Reshaping a minibinder against a Lokiarchaeota dehydratase

An aspartate on a surface helix was the most distinctive residue of this site on a dehydratase from Candidatus Lokiarchaeota, setting a negative charge beside a stretch of small and hydrophobic side chains. The binder was a helical miniprotein of 76 residues. Every structure and change in binding described here came from computation, with nothing measured at the bench.

Target sequence: MDKEDLFFEDISTGMELPTSKRGPIVRQQLIDYASASGDYNKIHYDEGFAKIAKLPGCIAHGMLVMSIVGSHITDWAKGGVLKDFKIRFAGMTNENDTLMLKGKVLKKYSENGENLVEISVLSETQDERITTQGSAVIALKTK

Starting binder: GEERRERLIAAGRRQARRLGLSLSEEDIREIADAVLAAEGGDRSAALRRASEILRRNISPDSPHLVFFFAYEIMNQ

Modelled complex:
Amino acid sequence: MDKEDLFFEDISTGMELPTSKRGPIVRQQLIDYASASGDYNKIHYDEGFAKIAKLPGCIAHGMLVMSIVGSHITDWAKGGVLKDFKIRFAGMTNENDTLMLKGKVLKKYSENGENLVEISVLSETQDERITTQGSAVIALKTK
Amino acid sequence: GEERRERLIAAGRRQARRLGLSLSEEDIREIADAVLAAEGGDRSAALRRASEILRRNISPDSPHLVFFFAYEIMNQ
Repeated sequence: MDKEDLFFEDISTGMELPTSKRGPIVRQQLIDYASASGDYNKIHYDEGFAKIAKLPGCIAHGMLVMSIVGSHITDWAKGGVLKDFKIRFAGMTNENDTLMLKGKVLKKYSENGENLVEISVLSETQDERITTQGSAVIALKTK
Repeated sequence: GEERRERLIAAGRRQARRLGLSLSEEDIREIADAVLAAEGGDRSAALRRASEILRRNISPDSPHLVFFFAYEIMNQ
């Protein structure tokens, strides 16, 4: 049993996850995601093209941001297993934005022999623009 | 043996556990080897190859998990 693991007994409904900070989002991250996903839309790596498309510059893929939020969840829920993860893309993340990642425990319950925690998650930029909103379900161990 | 390769394999096992993925040891080793083969070279090719291997085991409805996994291994 890892002393740093998060256990079901440690969870209270309404508790907030620790806030974490990710970024700034750099061009290389956008290029890396394009390679991994196969989504080479030029708005993600060509500043001139993005500006012709009326964007302030290059923007992150929505699913890259979802991956960053996912990392926040799994870093918090040490020893747990991500069972479900859903987000809504509420706003664009620009190159050089930094994301503030937040969450809150909505409920805890047991189902089919698993101890489950449902959380809300939110990402917003340094200038407080909301970029994603969502929820996740994590299975946690008991002590 | 190669310490770097072993660290990448360990990271792959850890990520598979955290994400609830049923990756075989062979798949994890193949991802690690793709990452190693591209060190000092074409980073994009390594990410593409690792992603191809991962897509065999991840739902097309969850493409973010592919990048999440591959990128974490690349940056170990």

In the starting model, binder helix 3 lay along target Asp32, Ser35 and Ala36, with its Arg43 salt-bridged to the aspartate. Helix 4 placed Phe67 against target Tyr33 and Leu64, and Phe68 against target Gly70 and Ser71. From helix 1, Arg18 reached target Thr74, Asp75 and Leu82. Each mutant was built on the best design so far, the parent, and compared with it. All swaps were in the binder.

The first mutant, with p.Leu19Glu, p.Arg48Gln, p.Phe67Val and p.Glu72Asn, was expected to weaken the complex. It had no reliable pose. Valine may have been too short to replace the ring of binder Phe67 against target Tyr33 and Leu64, but no swap could be blamed individually.

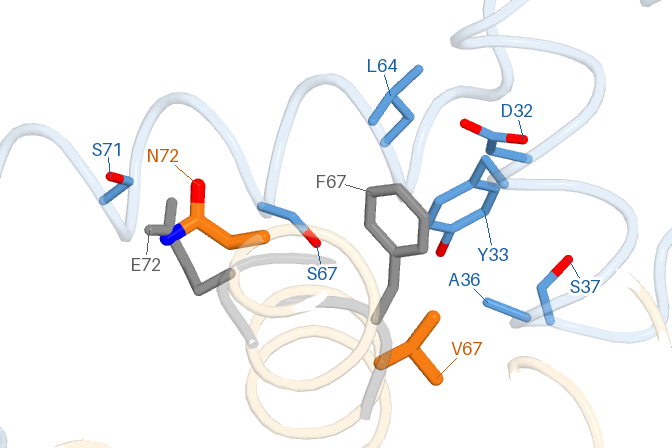
p.Phe67Val and p.Glu72Asn near target Tyr33, Leu64 and Ser71, with old side chains in gray, new ones in orange and target residues in blue. In every panel, a dashed line is a polar contact in that particular model; a bond that most other predictions lack is treated as absent in the text.

Our calculations indicated that p.Leu19Ile was roughly neutral toward complex formation. Both isomers only grazed target Leu82 from helix 1, so the position of the branch probably mattered little. The starting design remained the parent.

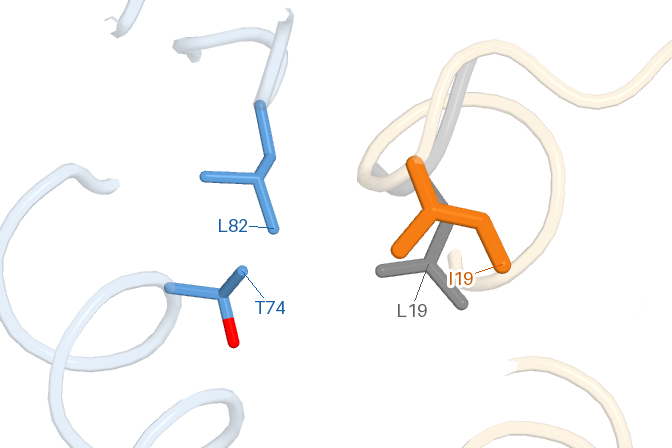
p.Leu19Ile near target Thr74 and Leu82.

Combining p.Arg43Met, p.Ser51Pro, p.Pro63Val and p.Phe68Tyr brought a large predicted loss of affinity. The model could not place this mutant with confidence. Methionine could not keep the salt bridge to target Asp32, while proline removed the hydroxyl bonded to the backbone of target Ala36 and may have distorted helix 3.

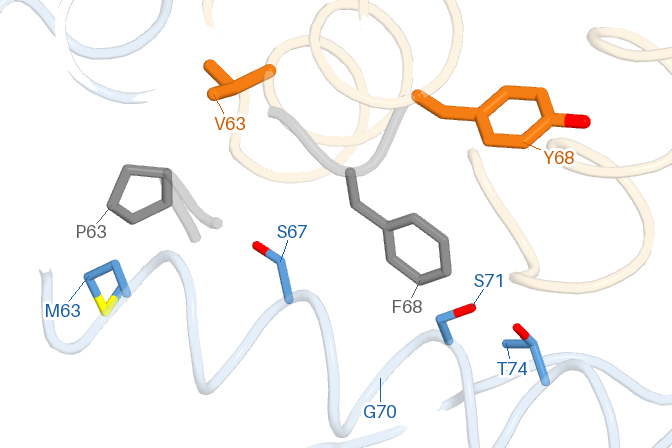
p.Phe68Tyr and p.Pro63Val laid onto the parent's pose, near target Met63, Gly70 and Ser71.

The pair p.Arg43Lys and p.Arg55Pro was affinity-reducing in the model. Again no dependable pose emerged. Lysine kept the positive charge facing target Asp32, whereas proline gave up a hydrogen bond to the backbone of target Ala36 and suits a helix poorly. That made proline the likelier culprit, though it was never tested alone.

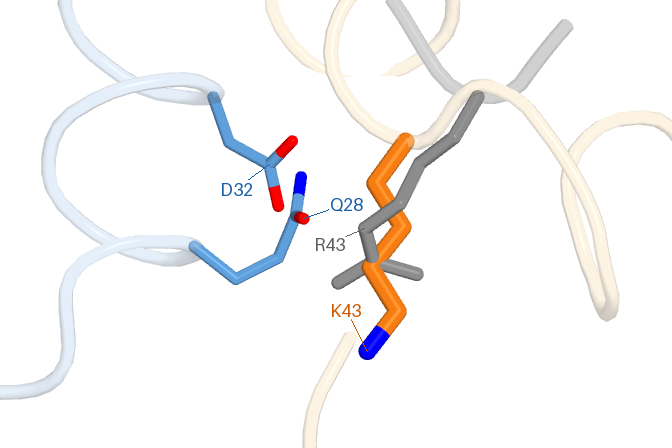
p.Arg43Lys near target Gln28 and Asp32.

The swap p.Arg48Leu was expected to leave the complex about as strong as before. The arginine on helix 3 had rested against target Ser35, and leucine made no lasting contact, suggesting that this packing was worth little in the starting design.

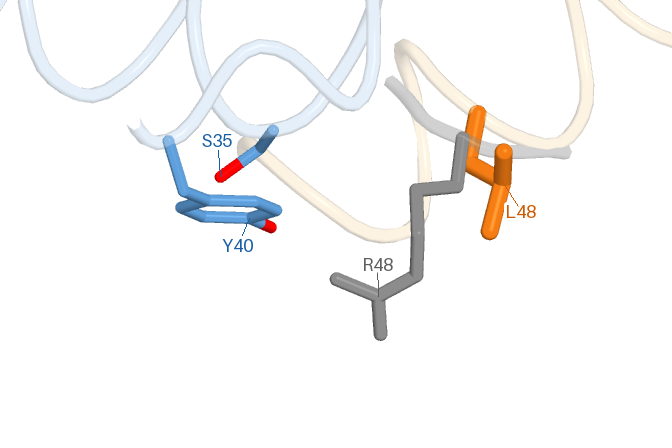
p.Arg48Leu near target Ser35 and Tyr40.

Together, p.Leu47Phe and p.Phe68Ile favored complex formation in our calculations. On helix 3, binder Phe47 added target Ala36 to the existing contact with Asp32. On helix 4, binder Ile68 kept target Gly70 and exchanged Ser71 for Ser67 and Phe85. A compact, branched side chain may have nestled better over the glycine. This mutant became the parent.

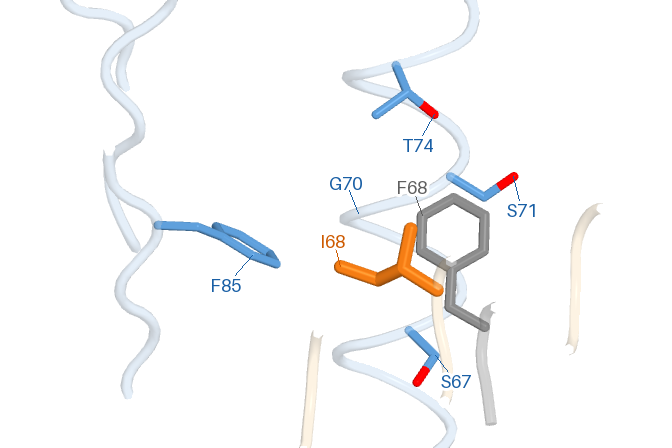
p.Phe68Ile near target Ser67, Gly70 and Phe85.

With p.Arg43Glu came a steep fall in predicted affinity. No trustworthy pose remained. The swap put a carboxylate where arginine had paired with target Asp32, so repulsion between the acids was the natural reading.

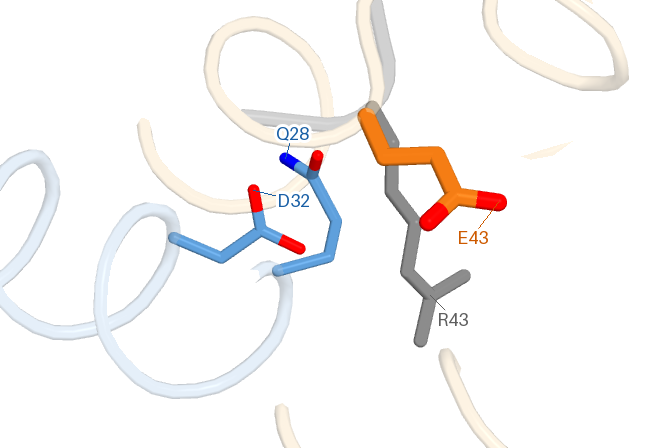
p.Arg43Glu near target Gln28 and Asp32.

The reversion p.Phe47Leu was strongly affinity-enhancing in the model. Leucine covered target Asp32 and Ala36 as the ring had, and binder Arg48 now reached Ala36 too, although binder Arg43 lost its salt bridge. Less bulk perhaps let helix 3 settle better. This new parent differed from the start only by p.Phe68Ile, which thus earned credit for the gain so far.

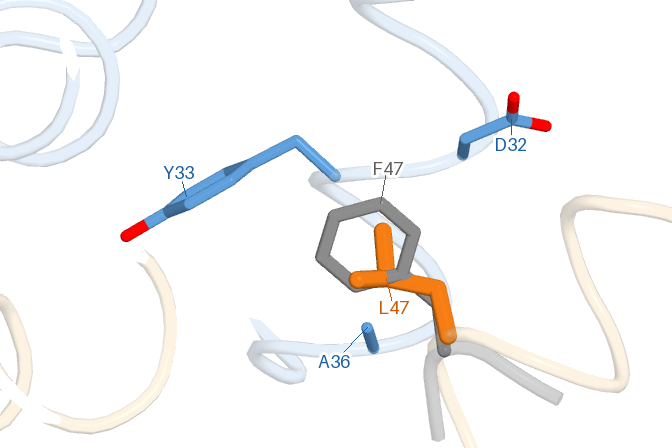
p.Phe47Leu near target Asp32, Tyr33 and Ala36.

The swap p.Gln15Arg was expected to weaken the complex. Glutamine on helix 1 had brushed target Thr74, but arginine found no stable partner. Binder Pro63 and His64 also left target Met63 while other helix 4 contacts formed, hinting at a less favorable seating. The parent stayed.

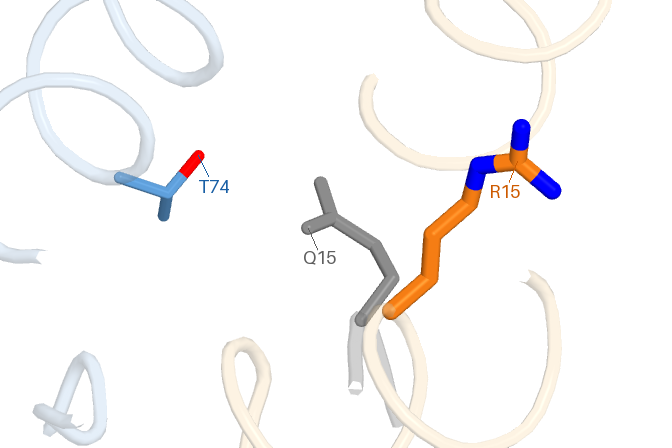
p.Gln15Arg near target Thr74.

Our calculations found p.Leu47Met with p.Ile68Leu essentially neutral. Methionine held target Asp32 but not Ala36, and leucine kept target Gly70 while moving from Ser67 to Ser71. Binder Arg43 regained its salt bridge. Similar aliphatic side chains seemed tolerable, at least as a pair, but neither was carried forward.

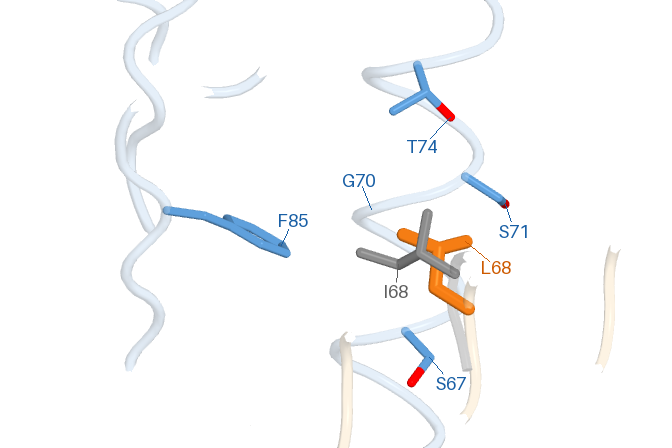
p.Ile68Leu near target Ser67, Gly70 and Ser71.

For p.Arg48Gln, the prediction was a large loss of affinity. In this parent, the arginine hydrogen-bonded to target Ser35 and lay against Ala36, whereas glutamine only skimmed target Ser35 and Tyr40. Binder Leu47 also lost target Ala36. Since leucine at position 48 had been harmless earlier, the arginine's value apparently depended on the surrounding interface.

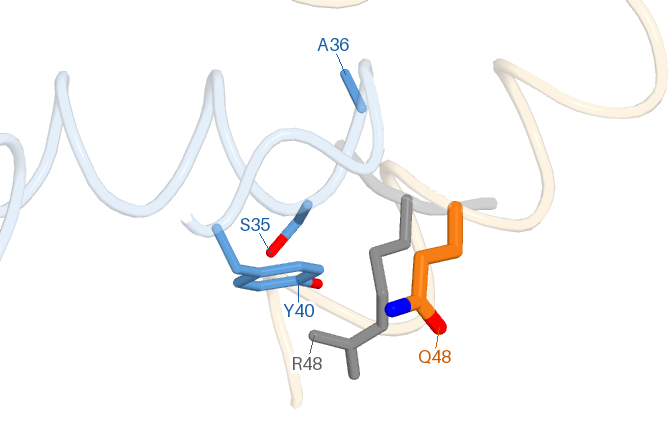
p.Arg48Gln near target Ser35, Ala36 and Tyr40.

The p.Tyr71His mutant was also sharply affinity-reducing in the model. The tyrosine on helix 4 had packed against target Leu64, while histidine made only glancing contact with target Arg22, Ile68 and Ser71. The smaller, more polar ring probably covered this hydrophobic surface poorly.

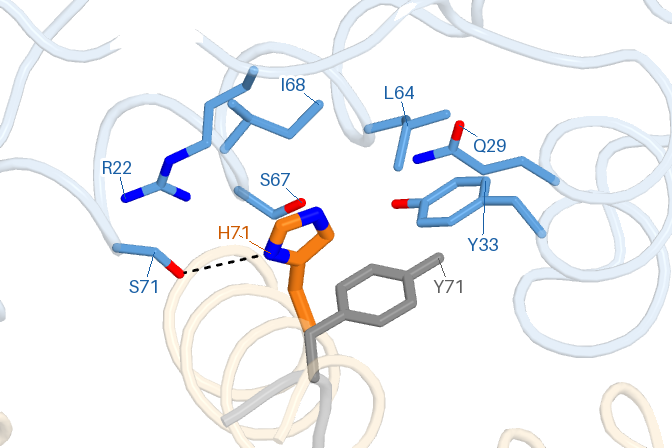
p.Tyr71His near target Arg22, Leu64, Ile68 and Ser71.

The swap p.Glu72Asp was expected to make little difference to the complex. Either acid on helix 4 sat close to target Asp75, so shortening the side chain left the like charges unresolved. The parent was retained.

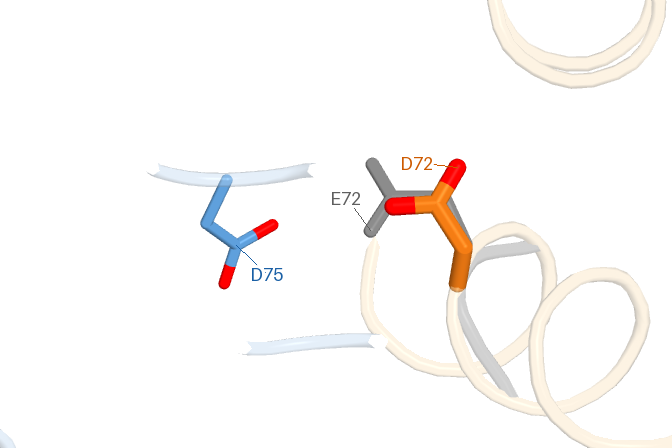
p.Glu72Asp near target Asp75.

Our calculations indicated that p.Gln15Phe with p.Ile68Phe strongly disfavored complex formation. Binder Phe15 made no persistent contact, and binder Phe68 left target Ser67 and Gly70 for Ser71. This agreed with the earlier preference for isoleucine over a ring at 68, although the swap at 15 may have contributed.

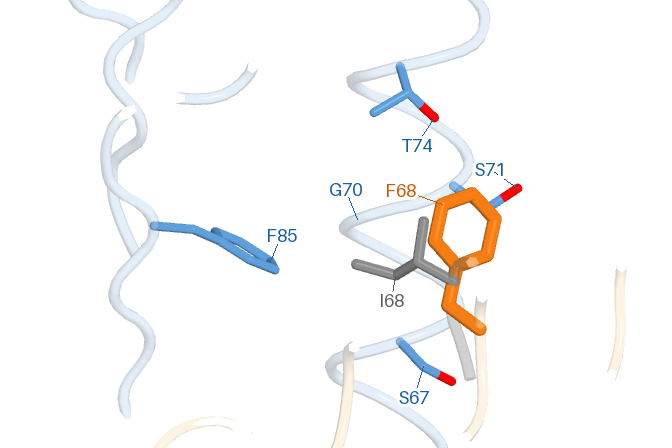
p.Ile68Phe near target Ser67, Gly70 and Ser71.

A loss of affinity was predicted for p.Phe67Leu. The ring had spanned target Tyr33, Ala36 and Ser37. Leucine kept Tyr33 but turned toward target Leu64 and Ser67, and binder Tyr71 lost its hold on Leu64. That rearrangement may have been the cost, and the parent stood.

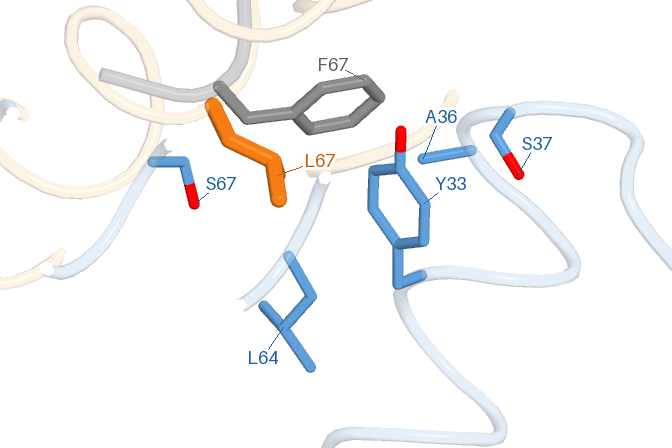
p.Phe67Leu near target Tyr33, Ala36 and Leu64.

The p.Ala70Ile mutant was affinity-enhancing in the model. Alanine on helix 4 had no regular contact, and isoleucine only just reached target Ala36. Elsewhere, binder Arg18 and Arg43 gained salt bridges to target Asp75 and Asp32, respectively, while binder Arg48 let go of target Ser35 and Ala36. The benefit was probably indirect, perhaps through packing between the binder's helices. This became the parent.

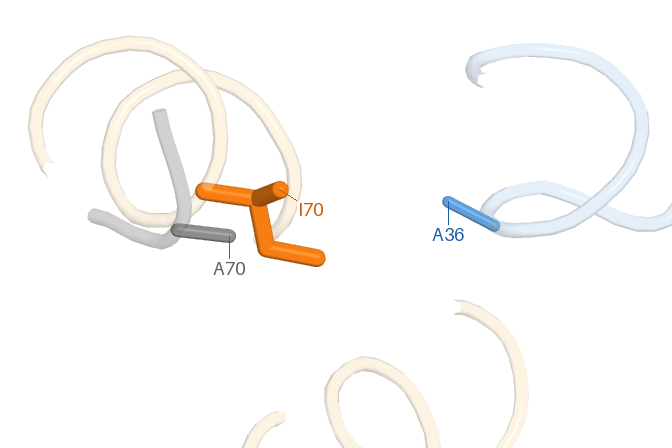
p.Ala70Ile near target Ala36.

The pair p.Gln15Arg and p.Ser59Pro was expected to weaken the complex. Binder Arg15 traded a hydrogen bond with target Thr74 for a salt bridge to Asp75, but binder Arg18 lost its own bridge there, so the arginines may have competed. Loop position 59 had no steady contact either way. Neither swap was kept.

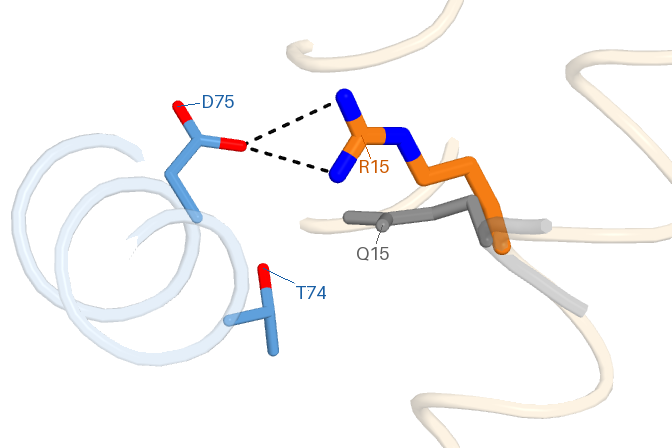
p.Gln15Arg near target Thr74 and Asp75.

Our calculations indicated that p.Arg48Gln, p.Ala50Leu, p.Phe67Ser and p.Glu72Asp together favored complex formation. Binder Gln48 hydrogen-bonded to target Tyr40, which this parent's arginine had merely grazed. Binder Ser67 replaced broad ring packing with a hydrogen bond to target Tyr33. Binder Asp72 kept the bond to target Ser71, and binder Leu50 made no lasting contact. The new polar pairings may have helped, but no swap could be credited alone, particularly as p.Arg48Gln had fared so badly in an earlier parent.

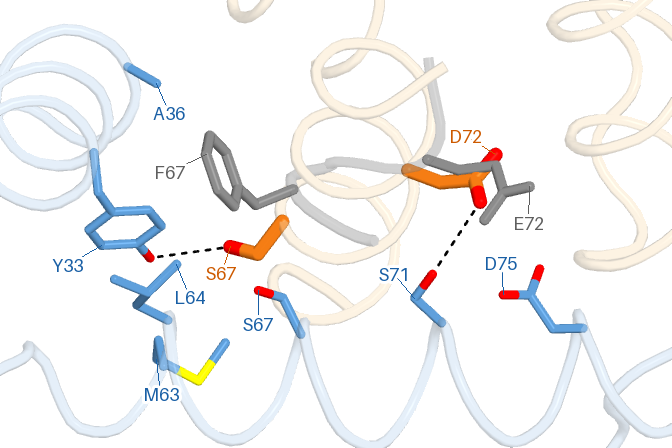
p.Phe67Ser and p.Glu72Asp near target Tyr33, Ser71 and Asp75.

That last mutant was the best design overall, with a confidently modelled interface and far better predicted binding than the start. It carried p.Arg48Gln, p.Ala50Leu, p.Phe67Ser, p.Phe68Ile, p.Ala70Ile and p.Glu72Asp.

Final binder: GEERRERLIAAGRRQARRLGLSLSEEDIREIADAVLAAEGGDRSAALQRLSEILRRNISPDSPHLVSIFIYDIMNQ

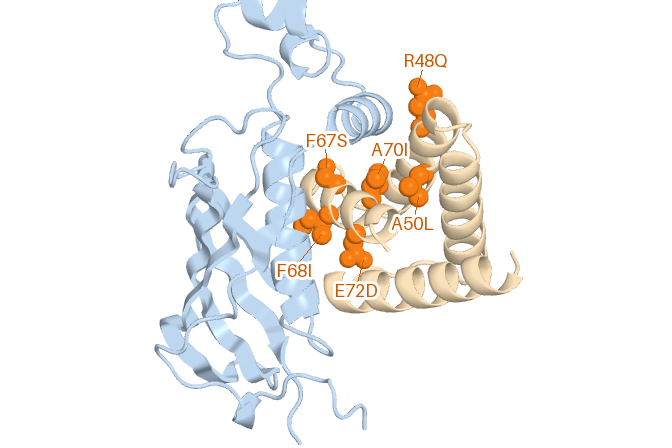
The final complex, with the target in pale blue, the binder in pale orange and side chains that differ from the start as orange spheres.

Taken together, the predictions favored an interface carried by binder helices 3 and 4. They preferred an aliphatic side chain at binder position 68, over target Gly70, and leucine at 47, over target Asp32 and Ala36, with phenylalanine worse at both. Tyrosine at 71 suited the surface around target Leu64 and Ile68, and isoleucine was better than alanine at 70. Binder Ser51 and Arg55 supplied hydrogen bonds to the backbone of target Ala36, while on helix 1 Gln15 bonded to target Thr74 and Arg18 paired backbone to backbone with target Leu82. Arginine suited position 43, opposite target Asp32, although its salt bridge was not always needed.

Positions 48 and 67 depended on context: glutamine and serine, bonding to target Tyr40 and Tyr33, were favored only within the final combination. The predictions argued against an acid at 43, histidine at 71, arginine at 15 and leucine at 67 and, less certainly because they never came alone, against prolines in helix 3.